# Nanobody changes at the surface of ResD

The nanobody covered a patch of the transcriptional regulatory protein ResD, from Actinomycetes, where a strand lies between a short helix bearing a tryptophan and a longer helix with both charged and nonpolar side chains. All structures and changes in binding described here were predicted by computation, not observed in an experiment.

Target sequence, possibly a single domain: MGTILVVDDEPDLRFLAKRILTRAGHQVIAAGNGADALEAVRQVRPDLVVTDMMMPVMNGVELIRRLRADPVTAGIPILAASSDWHLAVEADAALAKPYGRADLVEAAERLLREGSDRR

Starting nanobody: QVQLQESGGGLVQAGGSLRLSCAASGRTDILKIAGWFRQAPGKEREFVATVSLNSGRIVYADFVKGRFTLSRDNAKNMVYLQMNSLKPEDTAVYYCGASNTGMVSFRADGWDYWGQGTQVTVSS

Modelled complex:
């Protein structure tokens, strides 16, 4: 159980991921781009970030770099949900779109466990 | 249960080439992801390359820069890493890894199965 930030510029995919993870028992915060995601992180530090890579305003690569550069957020595990994994290598893991409900939940929960162990 | 066995390591001069092989046996039908990591002396095991066994999608670490090519033969349960233009900094033990999850981890602790490793040494 944890707080998960979902970042995706596609409203349907954002809502789908939020619904899936909420039904799995997690608290979910959503943002439509990297800039809004950084603002959300300032309000509540999530235990996991699930982000798309191709987004307007601030893309996933830049979001990851900003999170890594701040010591408060550098240790947060990051899952890239992307069709194009070459952009995702700065994340901790990637899950290809389209993904199944069970795959998203399993990936998120594995990263939440590993994130608490990495400190 | 799955067993992985690497081969093909050795000593090579800078600029040379090696081809690593990974044979999978046992319950290979459950595998969704395969790939290569490496560990240099005094460093953590780092991501090199991965392939989704379902889609065939391949991802390389940034340091590869086109020098390494991952390929596979699903009928033989083999994964290969062709390493060209080798540099002394490529010296490491290379590990074949596999996972039965749909998530590709760029961290070693996210993988389910490992081989024993094969030493690659690149001299200047």

Numbering is sequential along each chain, not by an antibody scheme, and residues are the binder's unless marked as the target's. At the start, V104 and F106 in CDR3 made backbone hydrogen bonds with target A94 and D92, respectively. M103 lay between the strand and the longer helix, D112 formed a salt bridge with target R110, and CDR2 covered target W85. Each mutant was made from the best design so far and compared with it.

1. F106→W with D109→I was predicted to bind far more weakly. F106 had rested against target A88, V89 and D92 through A94, while D109 sat near the like charge of target E114. The mutant could not be placed reliably, so its contacts offered no explanation, though tryptophan may have been too bulky.

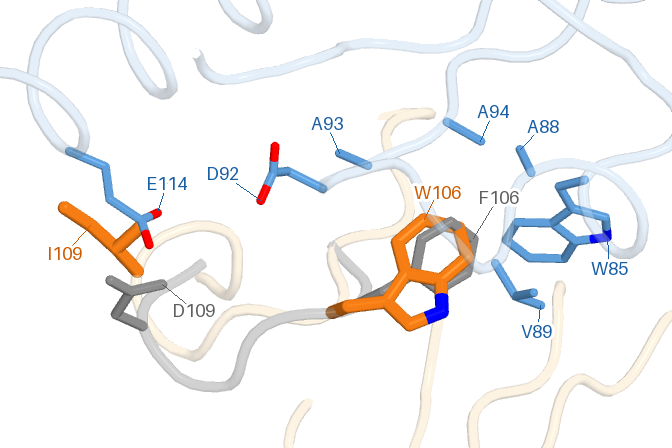
F106→W and D109→I near target V89, D92 and E114, with old side chains gray, new ones orange and target residues blue. Only one of the repeated predictions is pictured each time, with dashes for its possible hydrogen bonds; the discussion ignores those that don't recur across predictions.

2. T101→S with D109→R was predicted to improve binding, and both changes were kept. R109 hydrogen-bonded to the backbone of target E114, and removing an acid from beside that glutamate plausibly outweighed the new like charge near target R118. S101 only grazed target E106, which threonine had leaned on. Neither change was tested alone.

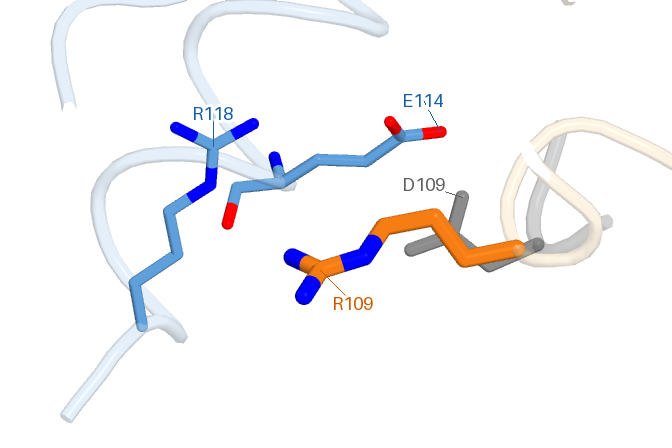
D109→R beside target E114 and R118.

3. The mutant with K32→N and M103→I was predicted to bind worse. Methionine had reached target L79, A93, A107, R110 and L111, whereas the shorter, branched isoleucine met only target L95 and A107, probably leaving the groove underfilled. In CDR1, N32 gave up a faint contact with target D103.

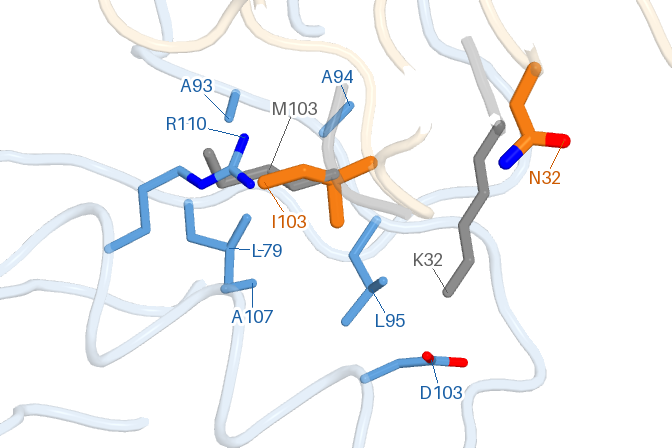
M103→I and K32→N among target L79, L95, D103 and A107.

4. Together, S101→R and D112→S were predicted to impair binding. R101 gained a salt bridge with target E106 but brought positive charge close to target R110, while S112 lost the salt bridge to that same arginine. The new pairing apparently did not repay these costs.

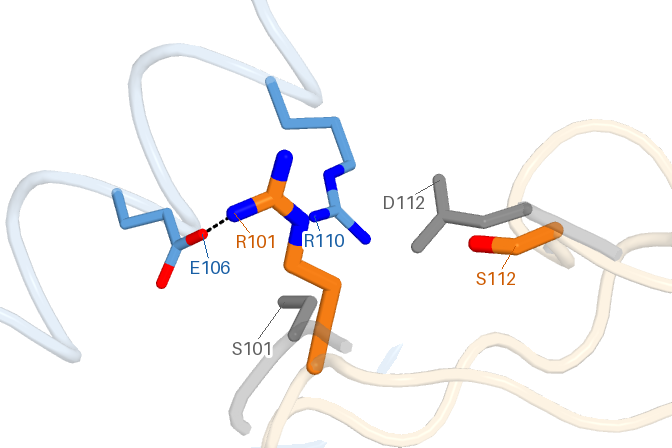
S101→R and D112→S with target E106 and R110.

5. R57→F with G102→A was predicted to bind more tightly, and this became the best design so far. In CDR2, F57 lay against target W85 as arginine had, perhaps suiting the indole ring better. A102 settled against target D103, where glycine had only brushed target L95 and E106, and K32 gained a salt bridge with target D103. Either change could have been responsible.

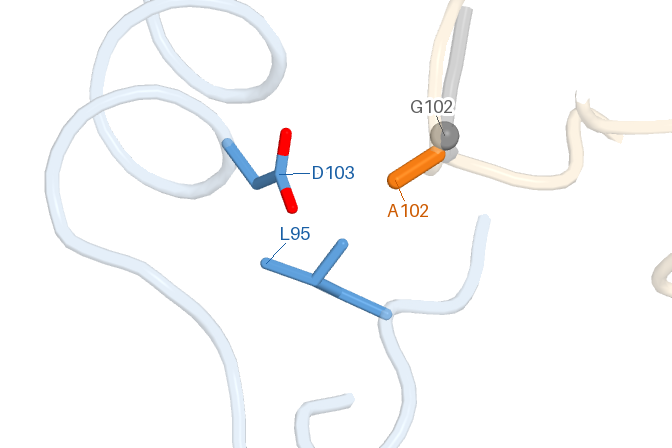
G102→A near target L95 and D103.

6. Binding was predicted to be far worse with F106→L and R109→S. Leucine kept the backbone hydrogen bond to target D92 but lost the ring's contacts with target A88, A93 and A94. Serine scarcely reached target E114, against which arginine had rested. Both losses probably mattered.

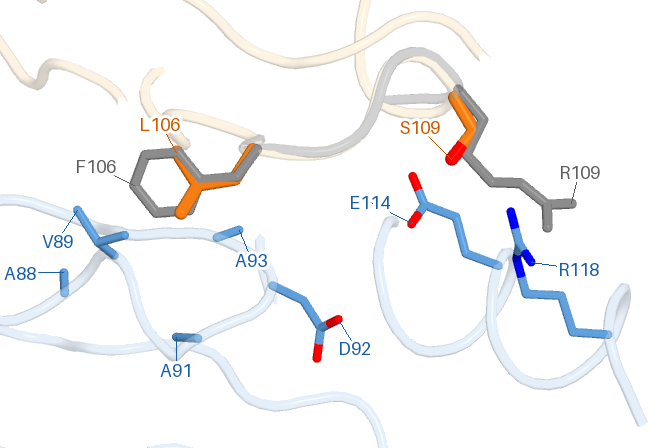
F106→L and R109→S with target A88, V89, D92 and E114.

7. F57→T with S101→D was predicted to bind more weakly. T57 still touched target W85, though with no ring to offer. D101 formed a salt bridge with target R110, but exchanged serine's hydrogen bond to target E106 for a likely repulsion. N100 also lost its hydrogen bond to target R110.

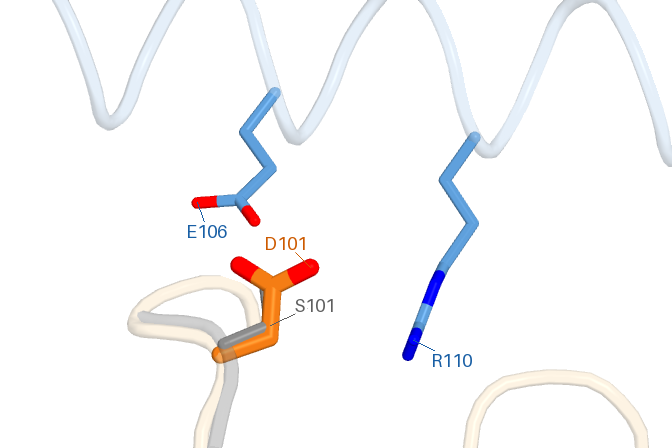
S101→D beside target E106 and R110.

8. Combining I33→H and F106→L was predicted to impair binding. H33 lost a marginal contact with target W85, and leucine again missed target A88, A93 and A94. The setback was smaller than in mutant 6, suggesting that losing R109 had added to the cost there.

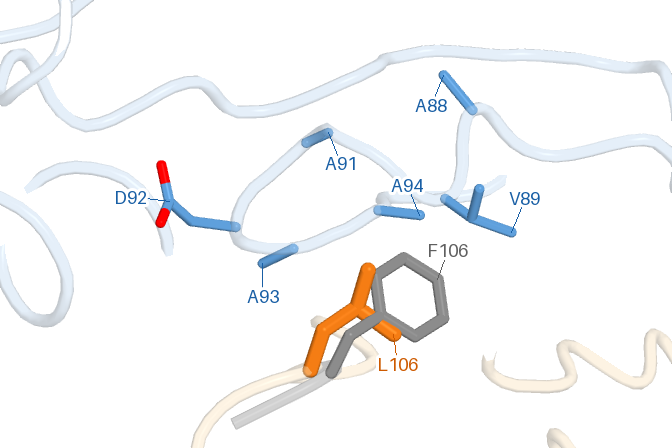
F106→L among target A88, V89, A93 and A94.

9. With S101→H and R107→L, the nanobody was predicted to bind worse. Histidine hydrogen-bonded to target R110 instead of target E106, and N100 lost its own bond to that arginine. L107 touched target D92 but could not replace the salt bridge R107 had made with it, a plausible source of the loss.

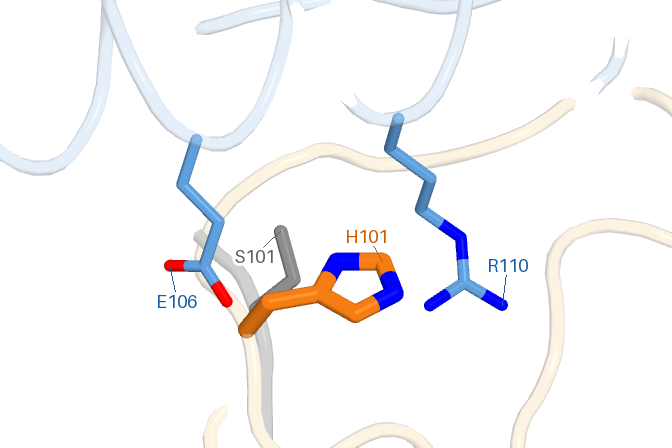
S101→H with target E106 and R110.

10. A102→V with V104→L was predicted to bind more weakly. V102 still met target D103, and L104 still touched target W85 and bonded to the backbone of target A94, so the direct contacts explained little. K32 lost its salt bridge with target D103, possibly because the larger V102 got in the way.

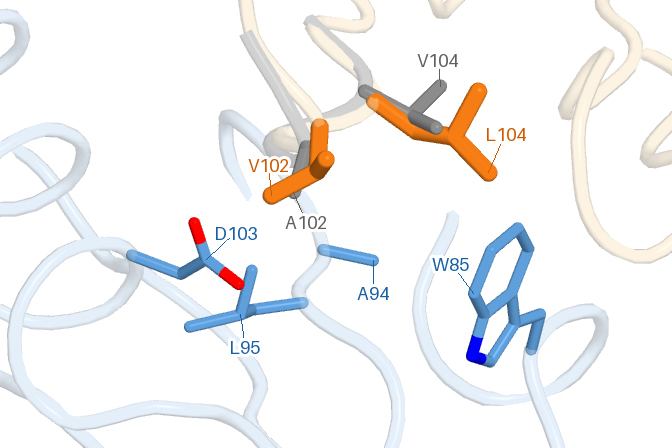
V104→L and A102→V near target W85, A94 and D103.

11. The changes V104→F and G110→E were predicted to impair binding severely. F104 kept valine's contacts and also pressed against target A94, where its ring may have been too large. E110 gained a backbone hydrogen bond to target R110, but replaced a flexible glycine with an acid close to target E114, which probably repelled it.

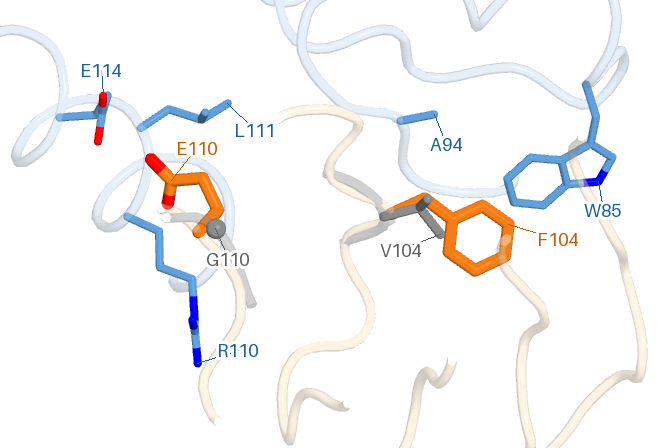
V104→F and G110→E with target W85, A94, R110 and E114.

12. F57→N with S105→F was predicted to bind far worse. Asparagine only skimmed target S83 and W85, giving up the aromatic contact with the tryptophan. F105 lay against target A93 and R110, where serine had made little contact, but N100 and S101 lost their hold on target R110. The new ring may have displaced useful interactions.

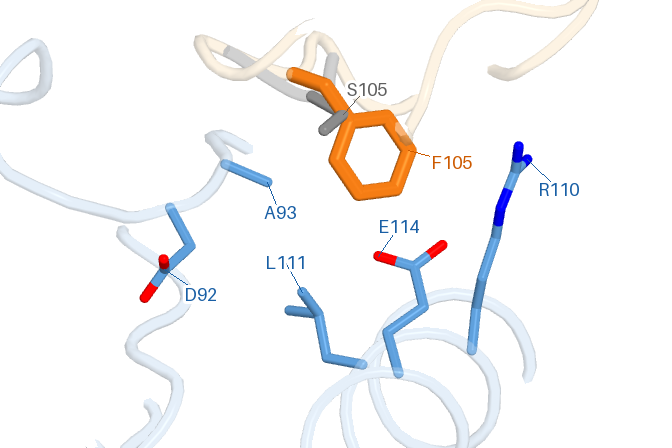
S105→F beside target D92, A93 and R110.

13. The mutant carrying A102→Y and F106→I was predicted to bind much more weakly. No dependable model of the complex emerged, leaving the new contacts unknown. Tyrosine may have crowded target D103 where alanine had fitted, while isoleucine removed the ring from the patch around target V89.

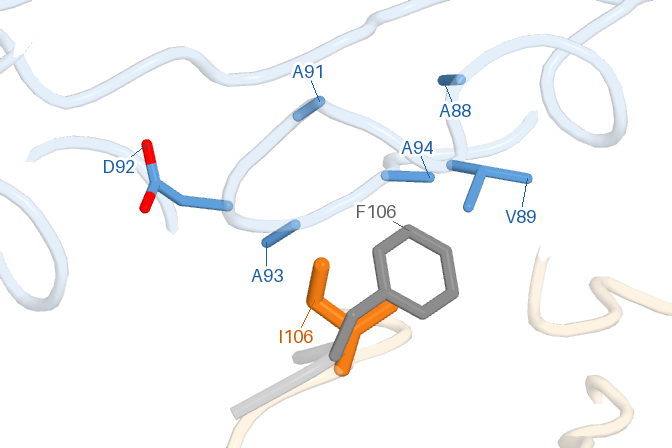
F106→I with target A88, V89, D92 and A94.

14. I33→T with V104→L was predicted to bind better, and both changes were carried forward. T33 made no lasting target contact. L104 kept its backbone bond and shifted its side-chain contact from target W85 to target A94. Meanwhile F57 reached target A96, framework Y60 met target W85, and F106 reached target A91, suggesting that the interface had resettled. Since V104→L also appeared in mutant 10, the accompanying change evidently mattered.

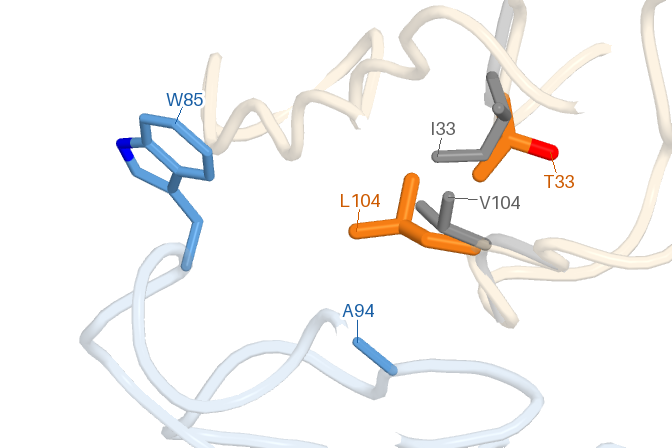
V104→L and I33→T near target W85 and A94.

15. Binding was predicted to worsen with N100→D and R107→K. D100 turned a hydrogen bond with target R110 into a salt bridge. Lysine, however, hardly reached target D92, whereas arginine had formed salt bridges with target D92 and E114 and bonded to the backbone of target G115. Charge alone seemed unable to replace the broad guanidinium group.

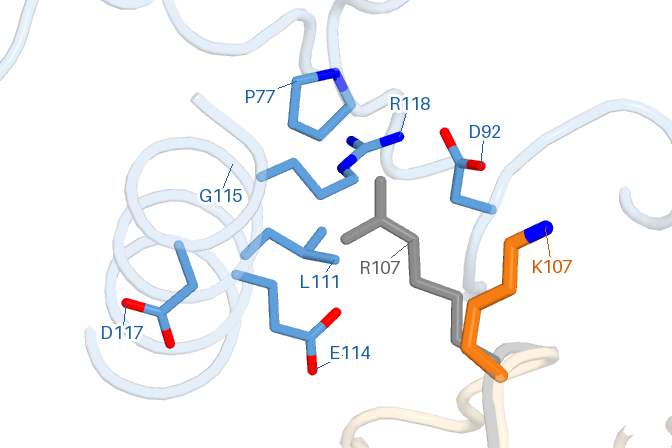
R107→K among target D92, E114, G115 and R118.

16. S101→T with F106→I was predicted to bind more weakly. Threonine touched target E106 and R110 but lacked serine's hydrogen bond to the glutamate. Isoleucine held the backbone bond to target D92 yet lost target A88, V89, A93 and A94, again pointing to the value of the ring.

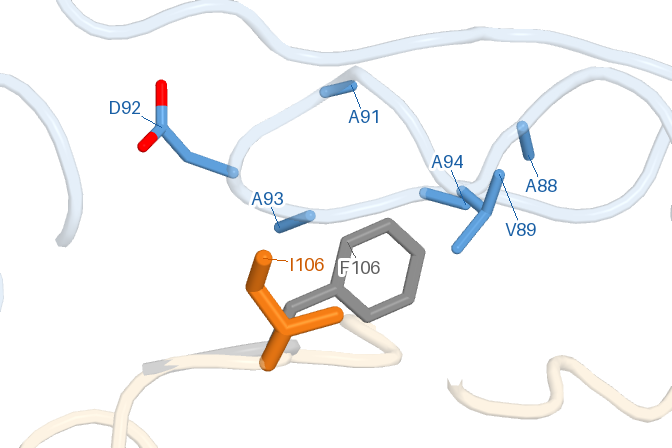
F106→I beside target V89, A91, D92 and A93.

The best design overall was mutant 14, which was predicted to bind far more tightly than the starting nanobody. It carried I33→T, R57→F, T101→S, G102→A, V104→L and D109→R, and its interface was modelled with confidence.

Final nanobody: QVQLQESGGGLVQAGGSLRLSCAASGRTDILKTAGWFRQAPGKEREFVATVSLNSGFIVYADFVKGRFTLSRDNAKNMVYLQMNSLKPEDTAVYYCGASNSAMLSFRARGWDYWGQGTQVTVSS

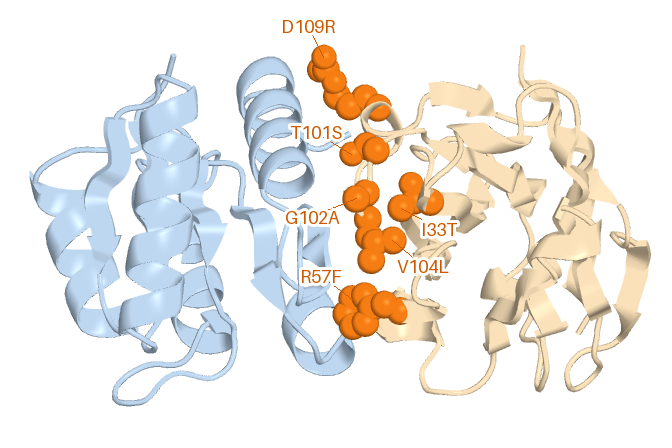
The whole final complex, with the target pale blue, the binder pale orange and side chains that differ from the start as orange spheres.

Because the changes came in pairs, what this target wants at any single position remains an inference. The predictions favored a CDR3 bonded to the backbone of target D92 and A94, with a long, flexible methionine at 103, a medium aliphatic side chain at 104 and phenylalanine at 106. Every mutant that replaced F106 was predicted to bind worse. In CDR2, they favored an aromatic ring at 57 against target W85.

Around that core, the predictions favored small residues, serine at 101 and alanine at 102, and complementary charges: K32 for target D103, R107 for target D92 and E114, R109 for target E114 and D117, and D112 for target R110. They argued against acids near target E114, either charge at 101 between target E106 and R110, bulky side chains at 102 or 105, a ring at 104, and lysine or leucine in place of R107.